# Fitting an antibody Fv to a HicA family toxin

The surface this antibody covers is largely one helical stretch of the target, rich in acidic side chains and bordered by loops. The target is a bacterial HicA family toxin from a type II toxin-antitoxin system.

Target sequence: MKREKLLAKARNNPKGLRFADLCKLAEDYGFRFRRQEGSHRIFRRDGVPRRLNFQPGRNGMAKEYQVHQLLELIDEYGEEG

Starting Fv: VH: EVQLQESGPSLVKPSQTLSLTCSVTGDSRRSIEFSWIRKFPGNKLEYMGYIRFKGETKYHPSLKSRISITRDTSKNQYYLQLNSVTTEDTATYYCARGYFDYWGQGTSVTVSS VL: DIVLTQSPATLSVTPGDSVSLSCRASQSVDKLFHWYQQKSHESPRLLIKYVGELESGIPSRFSGSGSGTDFTLSINSVETEDFGMYFCQQRYSFPYTFGGGTKLEIK

Folding the sequences together gives this model.
Amino acid sequence: MKREKLLAKARNNPKGLRFADLCKLAEDYGFRFRRQEGSHRIFRRDGVPRRLNFQPGRNGMAKEYQVHQLLELIDEYGEEG
Amino acid sequence: EVQLQESGPSLVKPSQTLSLTCSVTGDSRRSIEFSWIRKFPGNKLEYMGYIRFKGETKYHPSLKSRISITRDTSKNQYYLQLNSVTTEDTATYYCARGYFDYWGQGTSVTVSS
Amino acid sequence: DIVLTQSPATLSVTPGDSVSLSCRASQSVDKLFHWYQQKSHESPRLLIKYVGELESGIPSRFSGSGSGTDFTLSINSVETEDFGMYFCQQRYSFPYTFGGGTKLEIK
């Protein structure tokens, strides 16, 4: 799925985003996987001081608030990542 | 560094249209939405609606028939229009960026004969 | 609309006291729940987002906890600058709503 379409999916239905799609969306917008700490995946983006810490939700779904955390950073720091 | 400032009339007569402007300075980044919020006498806050950078709007259902939120991206300004006001629209009006991390200073509006 | 009920309406305390402010949602709001402070003659200021994440520049004496429908803002050792209004907010379901506020005032 193209990154713009995935971004629109996340904005329109954050409850319906799978965990793998959350991680892909972060990478599509410049957040790079750094390490895994237990069940947590840590992502950072150059120029963004806040790191992302994703943990899978139930049934392979993303946790909704983590989708919102990513969207907040994309909006604040730009889509050109 | 980001600053939001509301401006407009402090007194509006019933049945008239309230028009407010939010001027944004110091913001070089994009937010997905700018919002209008009002605070009634007695400290009750009401989220009125938003406009996103690309122009999408969403309005509180109780206001949908008389509210309009617009913008001029070249001036970095956001506008609130509230038609057919009554004394119950007396409030302090705020604009806010995105996830409410930046609020304007607020502008007090009284609706009175 | 999701109703947020804050209690108590007023807290009268002496600087140095530790306090907790409660906010209850009429239905689950997940972690899309935030706290604001508004001092007299000032605009609201975001304190805590996503239940427990302190906004940049907010002192560590502030903390948030809870989930779903029951949320708490805690202030460890209240300072004189902390007096004012505190509002909770949900951004789970539109329209986004605020609680009625808790006034923190000097005893």

Every structure here is computed, and every verdict on binding is drawn from those models, with nothing measured. Numbering runs sequentially along each chain. Binder residues carry VH or VL, and unprefixed residues belong to the target. Each mutant is made from and compared with the parent sequence, the best design up to that point.

## The Tyr65 to Glu72 face and the Arg11 edge

Problem: VL Leu32 sits in CDR-L1. What does VL Leu32Val do?

Solution: The replacement is predicted to be advantageous, and it enters the parent sequence. Leucine rests against Glu64, Tyr65 and His68, while the shorter valine keeps only the two rings. VL Asp30 now lies against Tyr65 and VL Tyr92 hydrogen-bonds to Glu64, suggesting that less bulk lets the neighbours settle. VH Arg52 also comes near the similarly charged Arg11.

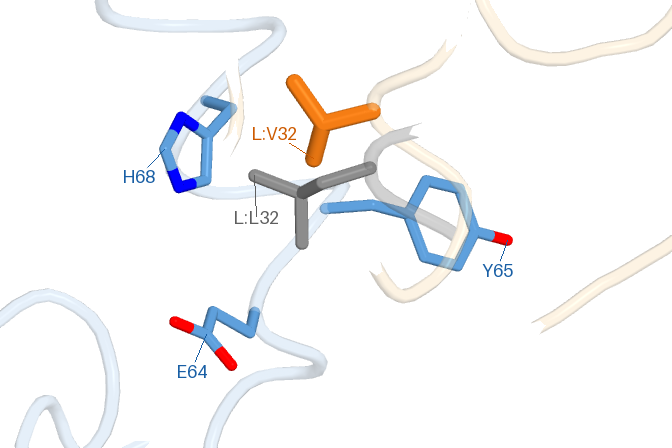
VL Leu32Val beside Glu64, Tyr65 and His68, with the old side chain gray, the new one orange and target residues blue. Here and below, any dashes link polar atoms that lie close in one sampled model; the description keeps to bonds found in a majority of the models.

Problem: How does VH Arg52Tyr, in CDR-H2, fare?

Solution: It is predicted to be severely damaging. Tyrosine removes the positive charge near Arg11, yet no reliable binding pose emerges. That unfavorable pairing cannot explain the loss; perhaps the arginine suits the acidic surface nearby.

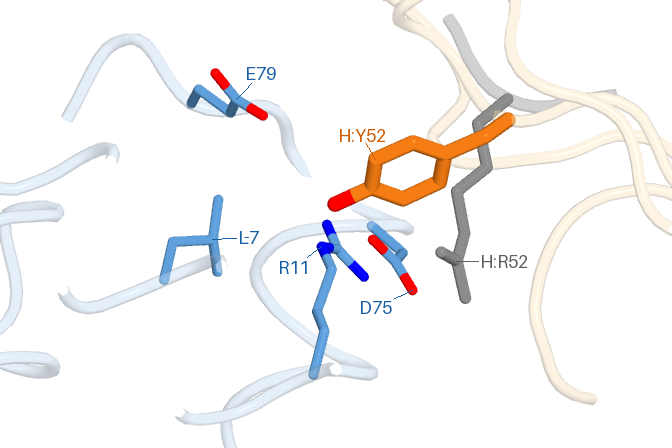
VH Arg52Tyr overlaid on the parent pose, near Arg11, Asp75 and Glu79.

Problem: What follows from VL Tyr50Asp in CDR-L2?

Solution: Heavy damage is predicted. The tyrosine lies against His68 and Gln69 and hydrogen-bonds to Glu72 and the His68 backbone. With aspartate the Fv cannot be confidently placed, plausibly because a short acid offers neither the ring's surface nor its hydrogen-bond donor.

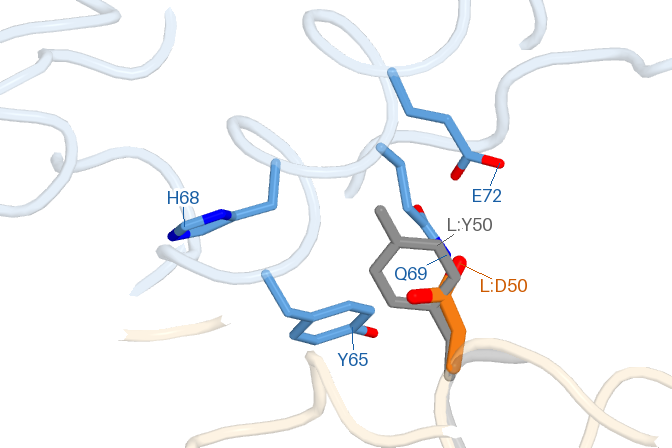
VL Tyr50Asp overlaid on the parent pose, with Tyr65, His68, Gln69 and Glu72.

Problem: What happens with VH Tyr99Met/VL Asp30Ser, spanning CDR-H3 and CDR-L1?

Solution: The pair is predicted to be damaging. Methionine leans on Glu72 as tyrosine does. Serine turns a repulsion with Glu64 into a hydrogen bond but gives up the aspartate's packing and backbone hydrogen bond at Tyr65. Framework residue VL Lys49 also loses its packing and salt bridge with Glu72. Neither replacement can be blamed alone.

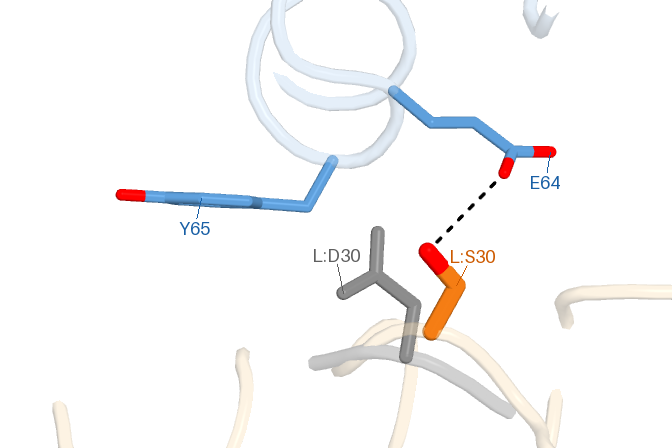
VL Asp30Ser beside Glu64 and Tyr65.

Problem: Threonine, like tyrosine, carries a hydroxyl. How does VL Tyr50Thr behave?

Solution: This mutant is predicted to be very damaging, with no dependable pose. Threonine's hydroxyl sits close to the backbone, so it probably cannot reach Glu72 or cover His68 and Gln69 as tyrosine does.

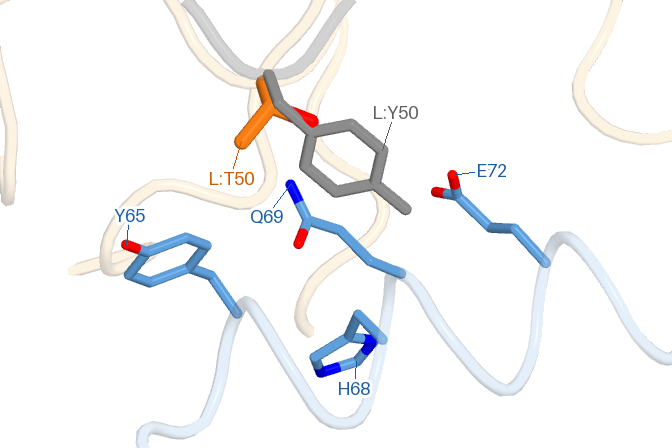
VL Tyr50Thr with Tyr65, His68, Gln69 and Glu72.

## Around Glu76, Tyr77 and Tyr65

Problem: What is the effect of VH Asp101Ser in CDR-H3?

Solution: The models predict an advantage, and the serine is carried forward. Aspartate holds a negative charge near Glu76, whereas neutral serine only grazes it. VH Arg97 gains a salt bridge to Glu76 and VH Tyr99 a hydrogen bond to Asp75, though VL Lys49 stops packing against Glu72. Relieving the repulsion likely lets the loop engage this acidic patch.

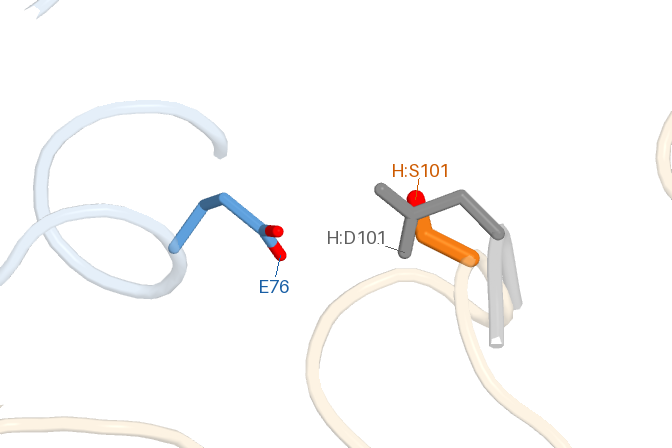
VH Asp101Ser next to Glu76.

Problem: How does VH Arg29Ile/VL Lys31Met, in CDR-H1 and CDR-L1, compare?

Solution: Together they are predicted to be severely damaging. In the parent sequence, the arginine lies against Tyr77 and the lysine against Tyr65. The mutant swaps both long, positive side chains for hydrophobic ones and yields no trustworthy pose.

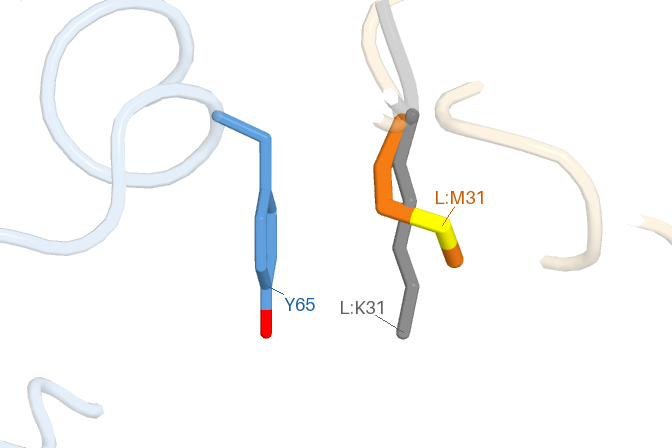
VL Lys31Met overlaid on the parent pose at Tyr65.

Problem: And VL Lys31Met by itself?

Solution: It is predicted to be damaging, though less so than the pair. Methionine still rests on Tyr65, so the contacts leave the decline unexplained; lysine's charge may help near an acidic surface. The comparison suggests that VH Arg29Ile adds harm of its own.

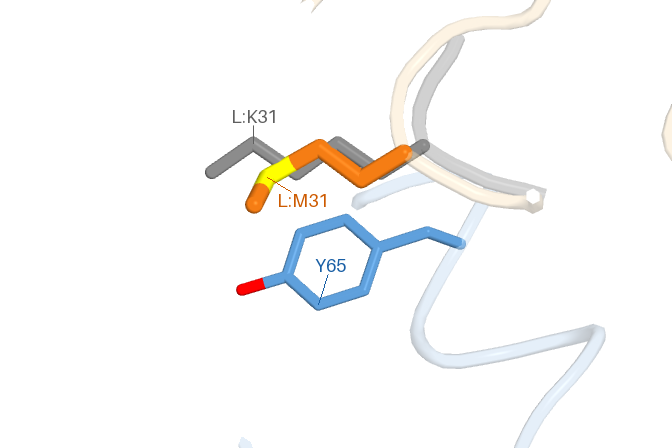
VL Lys31Met beside Tyr65.

Problem: What does VH Arg97Tyr do in CDR-H3?

Solution: Damage is the predicted result. Arginine forms a salt bridge with Glu76, while tyrosine makes no consistent contact with the target. A neutral ring apparently cannot stand in for a flexible cation here.

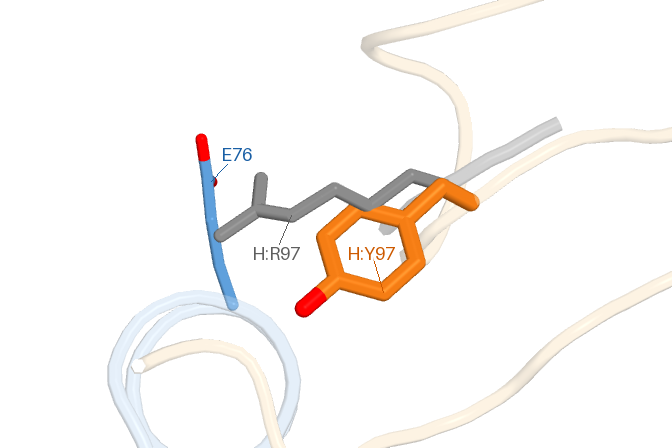
VH Arg97Tyr near Glu76.

## The surface around Tyr65 and His68

Problem: What comes of VL Tyr50Lys?

Solution: It is predicted to be highly damaging. The tyrosine now packs against Glu72 as well as His68 and Gln69, and keeps both hydrogen bonds. Lysine could in principle pair with Glu72, but no credible pose forms, suggesting that opposite charge cannot replace the ring's fit.

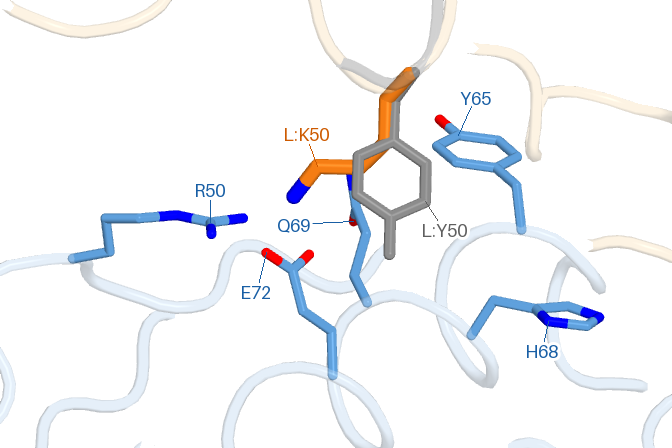
VL Tyr50Lys overlaid on the parent pose, with Arg50, His68, Gln69 and Glu72.

Problem: How about a hydrophobic side chain, VL Tyr50Leu?

Solution: The prediction is again one of severe damage, with the placement uncertain. Leucine supplies bulk but cannot hydrogen-bond to Glu72 or the His68 backbone. Taken with aspartate, threonine and lysine, it suggests that this site needs a flat ring and a far-reaching hydroxyl together.

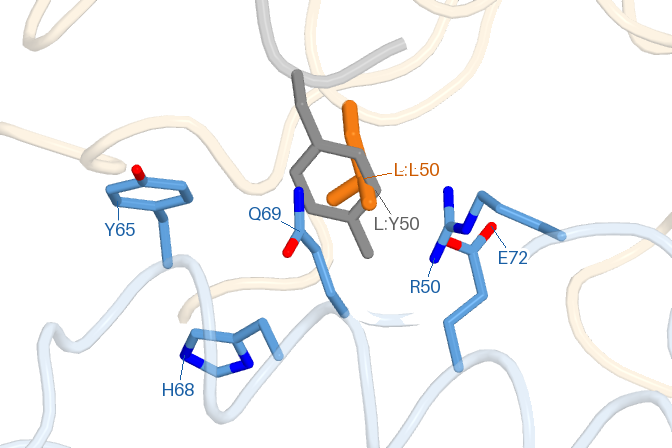
VL Tyr50Leu with Arg50, His68, Gln69 and Glu72.

Problem: What does VL Lys31Ser do to the design?

Solution: Serine is predicted to be very damaging. The parent's lysine lies along Tyr65, and the mutant has no reliable pose. Methionine keeps that contact and costs less, so length probably matters here as well as charge.

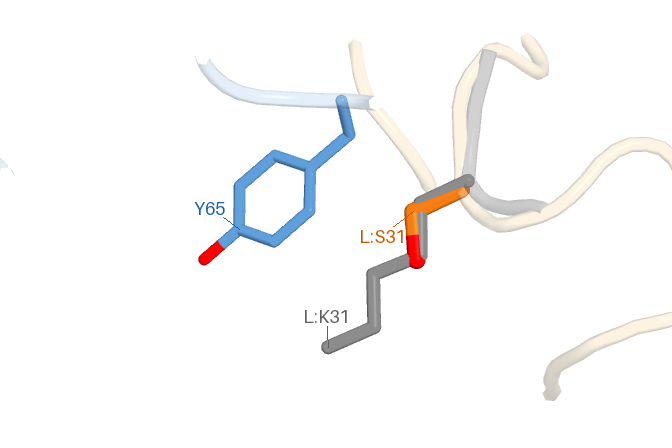
VL Lys31Ser beside Tyr65.

## From Glu79 back along the helix to Glu64

Problem: What happens when CDR-H1 takes VH Ser31Gly?

Solution: Glycine is predicted to be advantageous and joins the parent sequence. Serine packs against Gly78 and Glu79 and hydrogen-bonds to the Glu79 backbone. Glycine merely brushes those two, Ile74 and Asp75, and the VH Arg97 salt bridge to Glu76 disappears. The contacts do not explain the gain, though extra room or backbone freedom might.

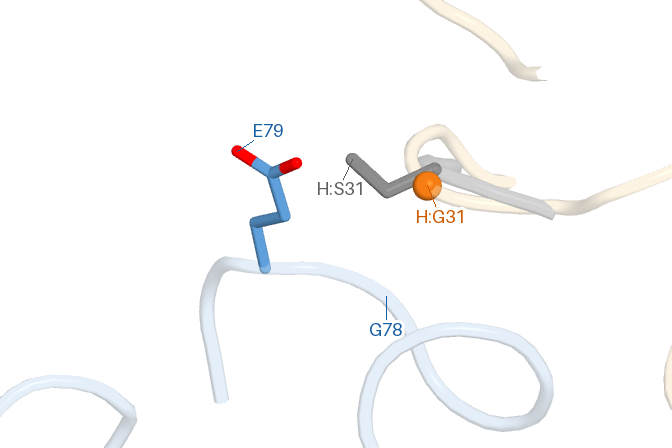
VH Ser31Gly near Gly78 and Glu79.

Problem: How does VH Glu33Met/VH Phe53Ser, in CDR-H1 and CDR-H2, fare?

Solution: This pair is predicted to be advantageous, and both replacements stay. Methionine keeps the glutamate's packing against Asp75 without its repelling charge. Serine hydrogen-bonds to Glu79, where phenylalanine has no steady partner. VH Lys54 comes to rest on Glu79, and VL Arg91 takes over the Glu72 salt bridge from VL Lys49. Either replacement, or both, could be responsible.

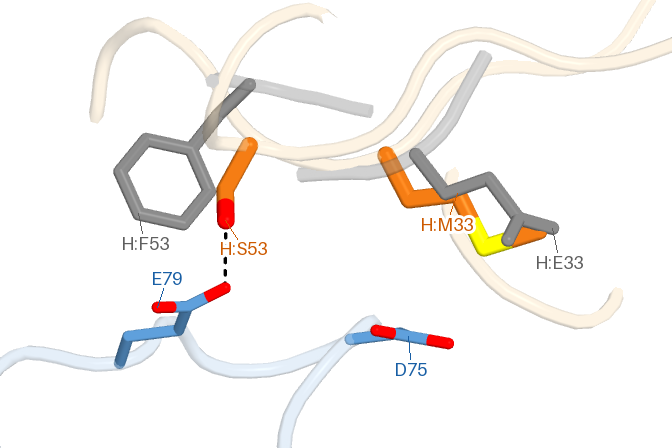
VH Glu33Met/VH Phe53Ser with Asp75 and Glu79.

Problem: What is the result of VH Arg30Lys/VH Tyr99Arg/VL Arg91Thr?

Solution: The trio is predicted to be advantageous and becomes the parent sequence. At VH 99, tyrosine packs against Glu72 and Asp75 and hydrogen-bonds to the latter; arginine lies along Leu71 and Glu72 and forms a salt bridge with Asp75. In CDR-L3, threonine gives up the Glu72 salt bridge and just touches His68. Neither residue at VH 30 makes steady contact.

Nearby, VH Ile32 gains packing against Glu76, VH Phe100 against Glu72, and VH Met33 forms a backbone-to-backbone hydrogen bond with Asp75. A better-placed positive charge is a plausible cause, but no mutant isolates it.

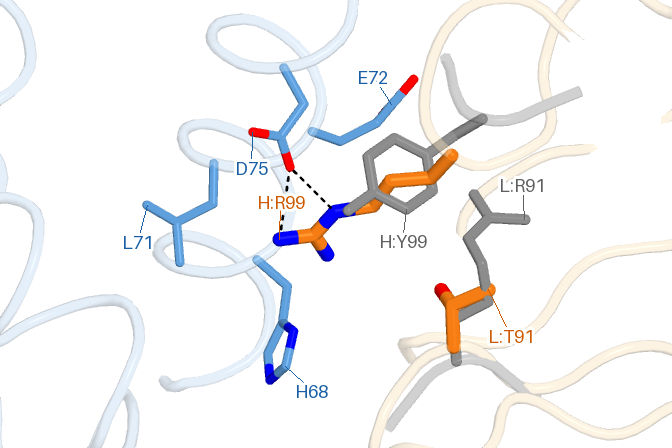
VH Tyr99Arg/VL Arg91Thr with His68, Leu71, Glu72 and Asp75.

Problem: What follows from VH Arg52Asp/VH Arg99Leu/VL Thr91Val?

Solution: The combination is predicted to be severely damaging. Both arginines form salt bridges with Asp75 in the parent, and VH Arg52 also packs against Arg11 despite their like charges. Aspartate makes no lasting contact, leucine keeps only Glu72, and valine grazes His68 and Glu72. VH Ser101 and VL Lys49 lose contacts with Glu72, and VL Tyr50 loses its bond to the His68 backbone. Stripping Asp75 of both cations is a likely cause, though the blame cannot be divided.

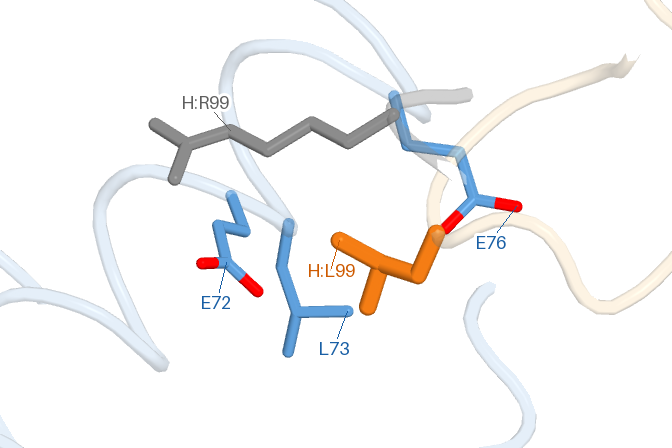
VH Arg99Leu, with the parent overlaid on the mutant's pose, near Glu72, Leu73 and Glu76.

Problem: What does VH Arg97Gly do?

Solution: Large damage is predicted. In this parent the arginine again bridges to Glu76, and glycine makes no steady contact. VH Arg99 shifts its packing from Leu71 to Asp75, VH Phe100 leaves Glu72, and VH Arg29 leaves Tyr77. Tyrosine costs less in an earlier parent, so side-chain bulk may also support the loops.

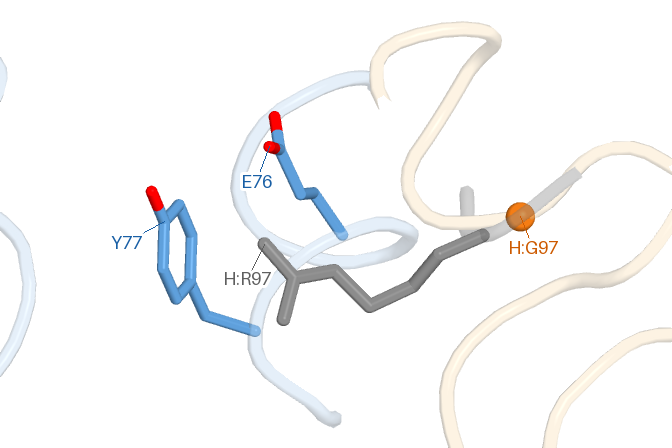
VH Arg97Gly near Glu76 and Tyr77.

Problem: How does VL Asp30Pro behave?

Solution: It is predicted to be damaging. Proline removes the negative charge near Glu64, but it loses the hydrogen bond to the Tyr65 backbone and makes only glancing contact with either residue. VH Lys54 also slips off Glu79. The bond, lost in the serine mutant too, may be worth more than the repulsion costs.

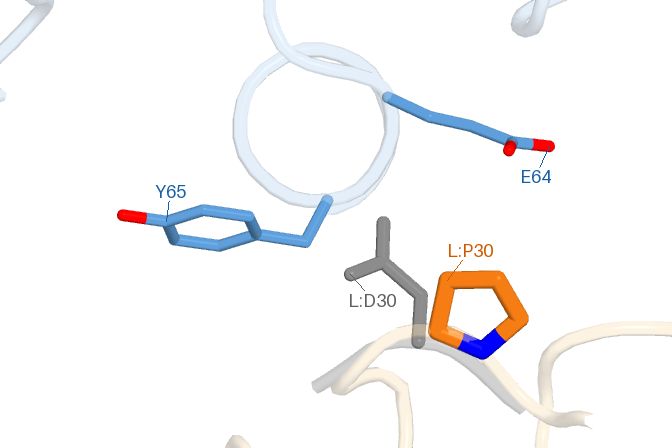
VL Asp30Pro beside Glu64 and Tyr65.

## What the target asks of a binder

The best design overall carries VH Arg30Lys/Ser31Gly/Glu33Met/Phe53Ser/Tyr99Arg/Asp101Ser and VL Leu32Val/Arg91Thr. It is predicted to bind far better than the starting Fv, with a confidently modelled interface.

Final Fv: VH: EVQLQESGPSLVKPSQTLSLTCSVTGDSRKGIMFSWIRKFPGNKLEYMGYIRSKGETKYHPSLKSRISITRDTSKNQYYLQLNSVTTEDTATYYCARGRFSYWGQGTSVTVSS VL: DIVLTQSPATLSVTPGDSVSLSCRASQSVDKVFHWYQQKSHESPRLLIKYVGELESGIPSRFSGSGSGTDFTLSINSVETEDFGMYFCQQTYSFPYTFGGGTKLEIK

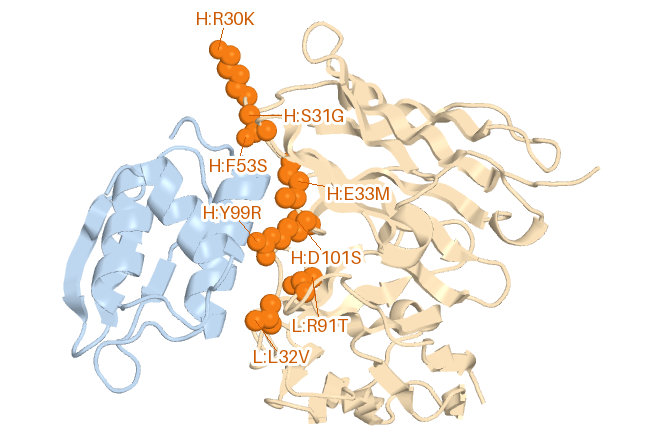
The final complex, with the target pale blue, the binder pale orange and side chains that differ from the start as orange spheres.

Around Tyr65 and His68, the predictions favor close shape matching: tyrosine at VL 50, long and positive lysine at VL 31, and compact valine at VL 32, with VL Asp30 bonding to the target's backbone. VL Glu53 and VL Glu55 form salt bridges with Arg50 in the final model, though neither is tested.

Along Glu72, Asp75 and Glu76, they favor long cations: arginines at VH 52, 97 and 99, supported by VL Lys49. The neighbours do well uncharged, with serine at VH 101 and methionine at VH 33. Toward Tyr77 and Glu79, the favored design keeps VH Arg29 and has small residues at VH 31 and 53. The evidence for VH 29, 33, 53 and 99 comes only from combined replacements.

The predictions argue against acids facing Asp75 or Glu76, against replacing VL Tyr50 or shortening VL Lys31, and against removing every like-charge pairing on sight, since VH Arg52 and VL Asp30 each appear to give more than they cost.